A protein surface that sets exposed nonpolar side chains among arginines and acidic residues poses a chemical problem: a binder must cover the greasy parts without stranding charged groups away from water or a partner. The target here, a bacterial GerMN domain-containing protein, offers such a site, and the binder is a 119-residue nanobody. All structures and binding effects described come from computational prediction, not from experiment.

Target sequence: MGAPPETVSVWFHRDGAPAAVERSVPGAGVEAALRALVRGPTGAERAAGYTSWFSDATRSVVRTVEVDSSRVTVDFDAELMTLAPGAGSSSGSGQLLESLDSTVLQFPWVRTAEYRMAGSCAEFWGWLQRECTVVRR

Starting nanobody: EVQLVESGGGLVQPGGSLRLSCAASGRTFSIDYMGWFRQAPGQEREFVALINWKSGKTDYSDSAKGRFTISRDNAKNTVYLQMNSLKPEDTGVYFCAAIRTGLFVKDYWGQGTQVTVSS

Numbering runs sequentially along each chain, not by an antibody scheme, and edits are always to the binder. At the start, its framework residues F37 and W109 rest against target R111, E44 pairs with target R71, and F47 meets target S70 and W109. Its three variable loops, the CDRs, converge on target P108.

The first round edits T101 and V105, two CDR3 residues with no steady hold on the target. Would the binder be expected to bind better or worse after T101I/V105F?

Better, and this becomes the working design. F105 lies against target L105 and R137, while I101 grazes target Q106, P108 and R137. Binder L103 also moves from target D101 to target W11 and P18, and binder D107 gains a salt bridge to target R137. Added nonpolar contact probably helps, though neither edit can be credited alone.

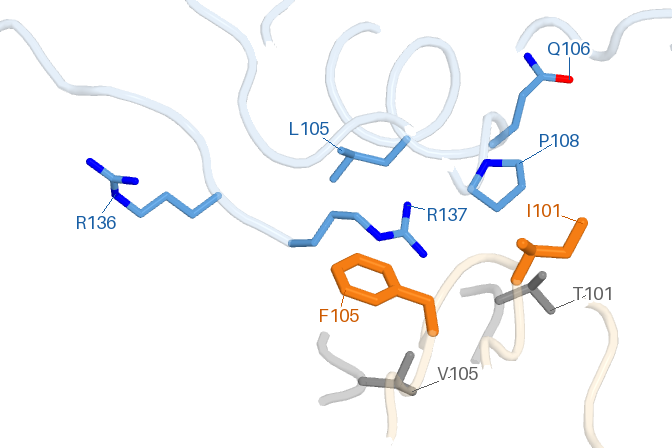
T101I/V105F near target L105, Q106, P108 and R137, with old side chains gray, new ones orange and target residues blue. Only one of the repeated predictions is pictured each time, with dashes for its possible hydrogen bonds; the text follows the consensus of the predictions, so the two can differ.

In CDR3, I99 rests on target P108, K106 has no steady partner, and D107 forms salt bridges with target R111 and R137. Is I99V/K106Y/D107T favourable or unfavourable for binding?

Strongly unfavourable in the prediction, so the edits are dropped. No reliable complex emerges. Lost charge pairing may contribute, but three simultaneous edits obscure the cause.

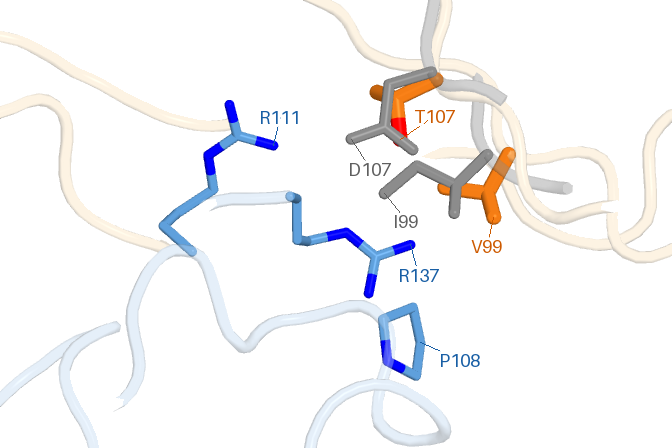
I99V/D107T on the earlier pose, with target P108, R111 and R137.

The next round leaves I99 alone, editing only the unengaged K106 and the salt-bridging D107. Does K106Y/D107T leave affinity intact?

No, predicted affinity drops sharply, and the binder cannot be placed with confidence. I99V is therefore not needed for the loss: in this version of the loop, the other two edits suffice.

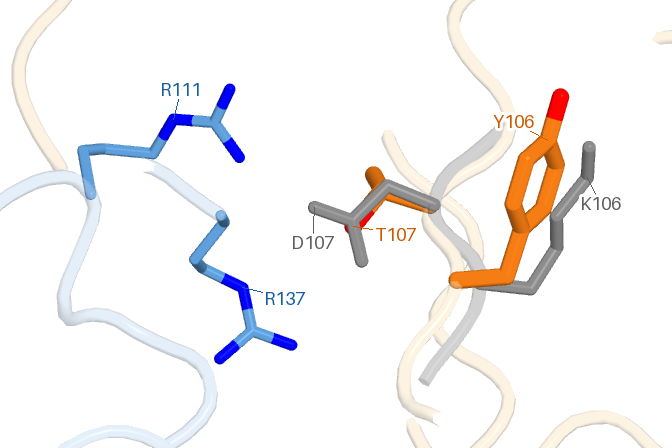
K106Y/D107T on the earlier pose, beside target R111 and R137.

Binder I101 skims target Q106, P108 and R137, and binder F105 covers target L105 and R137. In which direction does I101T/F105I shift affinity?

Downward; modelled affinity falls. Neither new residue keeps a steady contact. Isoleucine is hydrophobic too, so position 105 may need the reach or flat face of a phenyl ring, although the change at 101 could share the blame.

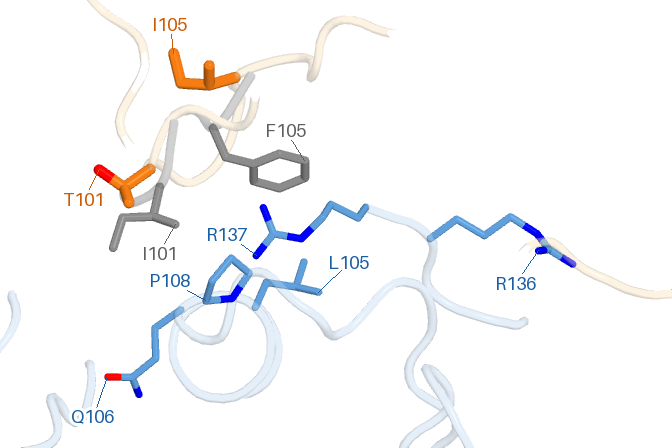
I101T/F105I with target L105, Q106, P108 and R137.

The same two contact residues now change along with F104, a CDR3 neighbour without a steady target contact. Does the binder bind better with I101V/F104P/F105V?

No, it is predicted to bind worse, and the working design stands. V101 sits against target Q106 and P108, but V105 only brushes target R137. Losing the ring's cover over target L105 is again a plausible cost.

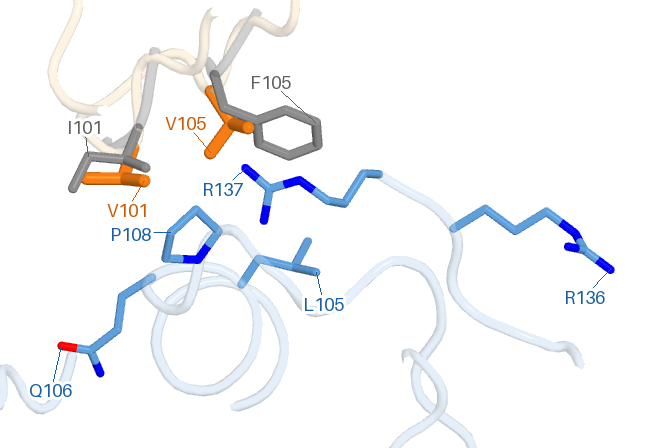
I101V/F105V with target L105, Q106, P108 and R137.

Another round shortens I99, which touches target P108, and neutralizes D107, the partner of target R111 and R137. Would binding be better or worse after I99V/D107T?

Much worse, the prediction suggests, with no dependable binding geometry. All three variants carrying D107T so far have suffered, which suggests that the loop, as it stands, relies on the aspartate.

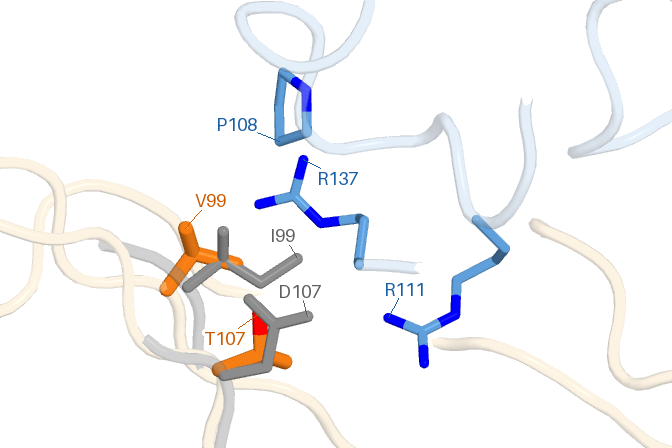
I99V/D107T overlaid on the earlier pose, near target P108, R111 and R137.

Y33 in CDR1 lies on target P108, and binder F105 on target L105 and R137. Is Y33M/F105Y favourable or unfavourable?

Highly unfavourable for computed binding, and the complex is left unresolved. Aromatic rings pack well against proline, so methionine may be a poor substitute; alternatively, the added hydroxyl at 105 may not suit its surroundings.

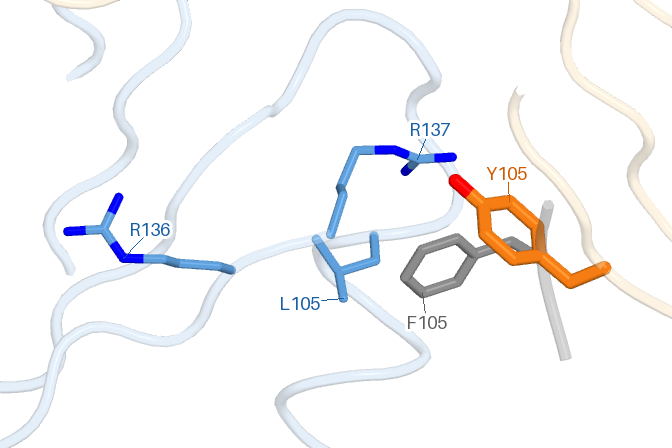
F105Y on the earlier pose, with target L105, R136 and R137.

Binder Y33 and I99 both meet target P108, while L103 in CDR3 touches target W11 and P18. Does affinity survive Y33D/I99L/L103Y?

No, it is predicted to fall steeply, and no trustworthy pose remains. A carboxylate and a differently branched side chain could both spoil the nonpolar fit around the proline, but their effects cannot be separated from that of L103Y.

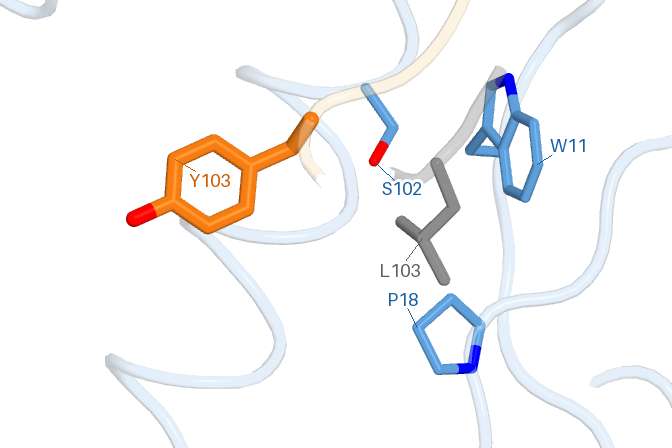
L103Y on the earlier pose, with target W11, P18 and S102.

Binder F104 and K106 lack steady target contacts, and D107 still pairs with target R111 and R137. Which way does F104P/K106Y/D107T move affinity?

Upward; predicted affinity rises, and all three edits enter the working design. T107 and binder I99 now pack against target R137, and binder R45 meets target R111 despite their like charges. P104 and Y106 make no steady contact, yet F104P is all that distinguishes this variant from the much poorer K106Y/D107T. Proline restricts the backbone and may favour a loop shape that works without the salt bridges.

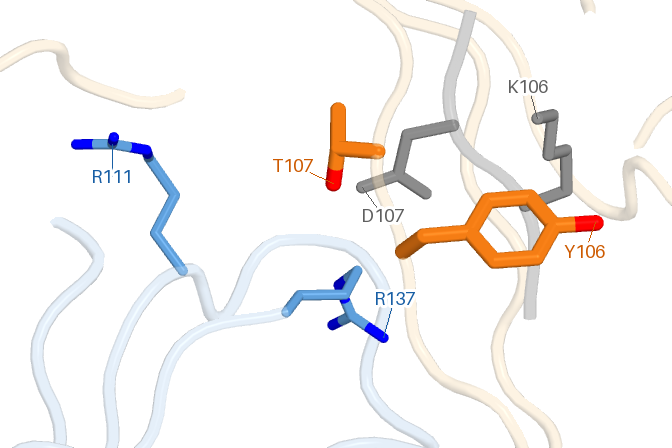
K106Y/D107T beside target R111 and R137.

In this new background, Y33 touches target P108, L50 in CDR2 touches target P108 and W109, and binder Y106 has no steady partner. Does the binder bind better with Y33F/L50I/Y106T?

No, far worse in the model. It adopts a different pose, with F33 on target A48 and I50 on target A47. The original fit may depend on details as fine as a hydroxyl or a branch point, though Y106T could also disturb CDR3.

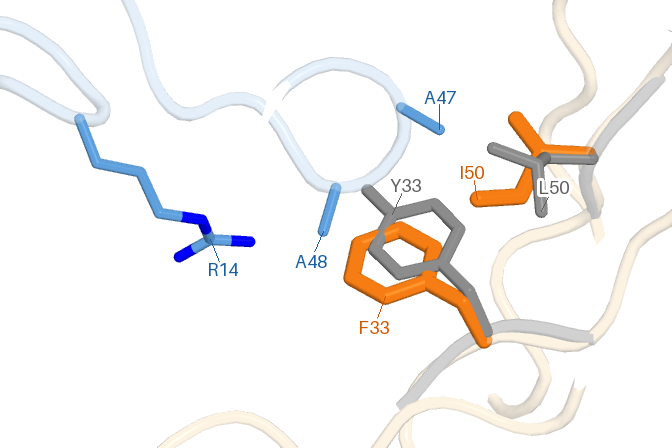
Y33F/L50I near target R14, A47 and A48, with the old binder laid onto the new pose.

N52 in CDR2 makes no steady contact, binder I99 lies against target P108 and R137, and binder L103 against target P18. Would the binder bind better or worse after N52D/I99V/L103R?

Much worse, by prediction, and the working design is unchanged. Trimming one nonpolar contact while making another charged may be too much for this loop, but there is no reliable structure to confirm it.

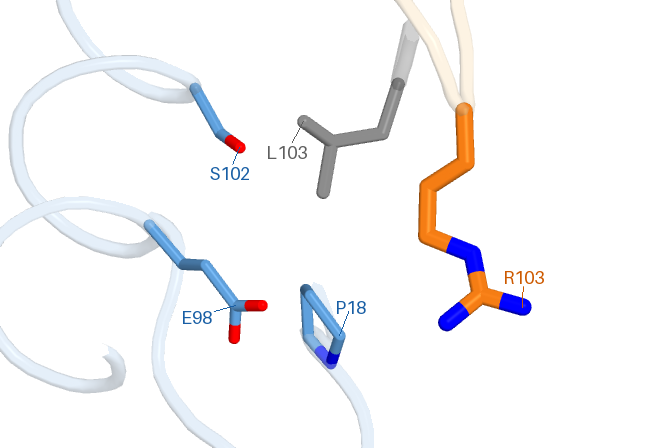
L103R on the earlier pose, with target P18, E98 and S102.

Binder L50 spans target P108 and W109, and binder T107 rests on target R137. Does L50I/T107Y favour or disfavour binding?

It strongly disfavours predicted binding, leaving the binder's placement uncertain. Tyrosine may be too bulky at 107. L50I has also appeared in two large losses now, though never alone.

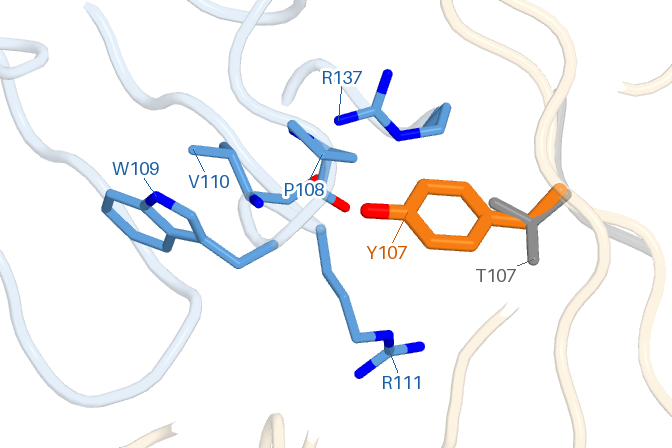
T107Y on the earlier pose, with target P108, W109, R111 and R137.

Binder Y33, I101 and T107 contact target P108, Q106 and R137, respectively. Does Y33W/I101T/T107K leave affinity intact?

No, computed affinity drops heavily, with no credible complex. Lysine would bring positive charge close to target R111 and R137, while the larger ring at 33 and the more polar residue at 101 could each upset packing.

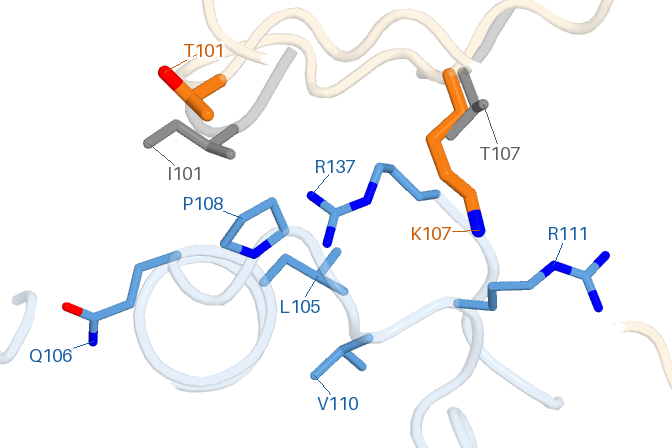
I101T/T107K on the earlier pose, with target Q106, P108, R111 and R137.

The next round again replaces Y33, on target P108, and I101, on target Q106, but keeps T107. In which direction does Y33R/I101S shift affinity?

Steeply downward in the prediction, which settles on no clear pose. Both edits exchange a packing side chain for a more polar one, probably a poor match for the area around the target's proline.

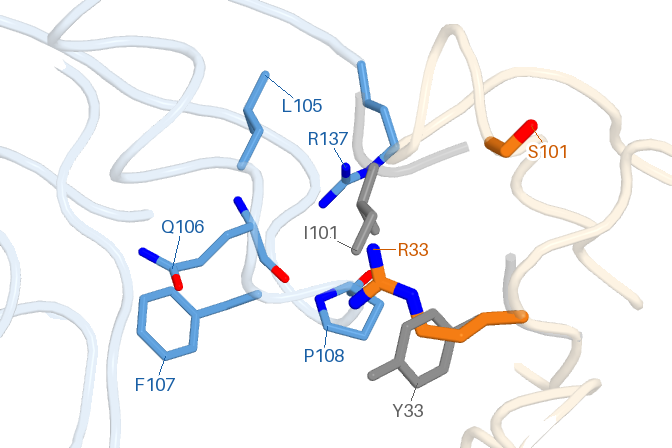
Y33R/I101S on the earlier pose, with target Q106, F107 and P108.

Binder F105 sits on target L105, while binder Y106 remains unengaged. Does the binder hold the target better with F105W/Y106W?

No, it is expected to bind far worse, and its position is poorly defined. Adjacent tryptophans may crowd the interface or reshape CDR3; extra aromatic surface helps only where it fits.

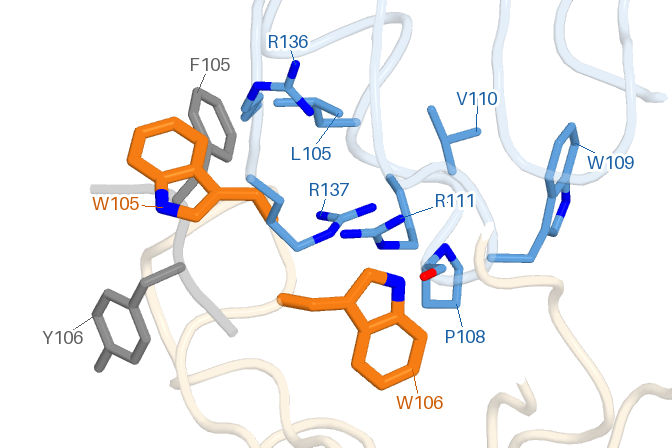
F105W/Y106W on the earlier pose, with target L105, P108, R111 and R137.

Neither N52 in CDR2 nor G102 in CDR3 steadily touches the target, and binder L103 lies on target P18. Would the binder bind better or worse after N52D/G102R/L103R?

Better, as modelled, and the working design takes all three edits. R103 lightly touches target E98 and S102, while D52 and R102 find no steady partner. Added positive charge may suit the target helix bearing E98 and D101. N52D/L103R fared badly alongside I99V, so the accompanying edit matters.

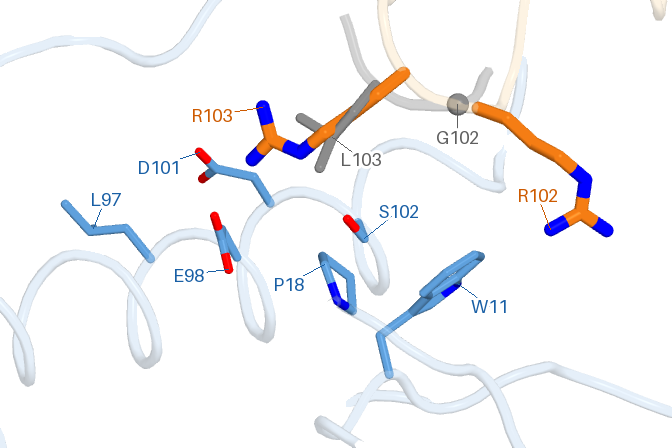
G102R/L103R with target P18, E98, D101 and S102.

Binder I101 now rests on target Q106 and P108, and binder T107 just reaches target R137. Is I101L/T107Q favourable or unfavourable?

Very unfavourable for predicted binding, with no convincing pose, so neither edit is kept. Both remove a side chain that branches next to the backbone, which may alter the loop's shape or packing.

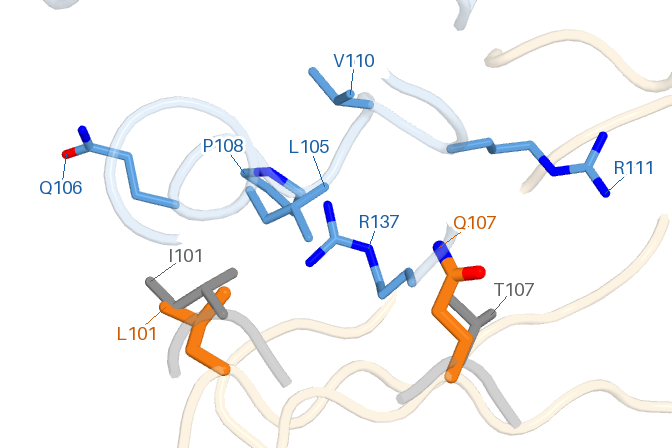
I101L/T107Q on the earlier pose, with target Q106, P108 and R137.

T58 in CDR2 has no steady target contact, and binder I99 lies against target P108 and R137. Does T58P/I99V leave affinity intact?

In fact, predicted affinity increases, and both edits are kept. V99 retains the same partners and P58 gains none, so the contacts do not explain the improvement. Proline may stiffen CDR2, and the earlier losses involving I99V suggest that valine's success depends on the surrounding sequence.

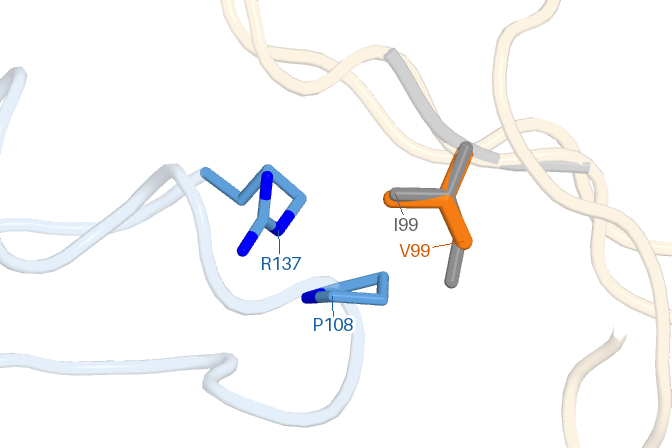
I99V beside target P108 and R137.

The best design overall carries N52D/T58P/I99V/T101I/G102R/L103R/F104P/V105F/K106Y/D107T. It is predicted to bind far better than the starting nanobody, through a confidently modelled interface.

Final sequence: EVQLVESGGGLVQPGGSLRLSCAASGRTFSIDYMGWFRQAPGQEREFVALIDWKSGKPDYSDSAKGRFTISRDNAKNTVYLQMNSLKPEDTGVYFCAAVRIRRPFYTYWGQGTQVTVSS

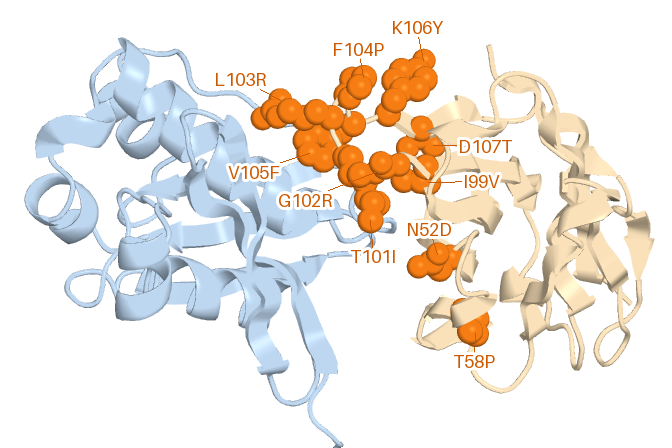
The whole final complex, with the target pale blue, the binder pale orange and side chains that differ from the start as orange spheres.

For this target, the predictions favour a close, largely nonpolar fit around target P108, supplied by binder Y33, L50, I101 and valine or isoleucine at 99. They favour phenylalanine at binder position 105, against target S102, L105 and R137, and accommodate arginine at 103 beside target E98. Binder R100 adds a backbone hydrogen bond to target R137. The framework contributes aromatic F37, F47 and W109 against the target's W109 and R111, plus acidic E44 opposite target R71, although these residues were never varied.

At binder position 107, the predictions support either a salt-bridging aspartate or a compact threonine accompanied by P104 and Y106. They discourage replacing Y33 or L50, putting small polar residues at 101, changing the size of F105, and placing long, bulky or positive side chains at 107. Each warning rests on combined edits, so any substitution is best judged together with the loop that carries it.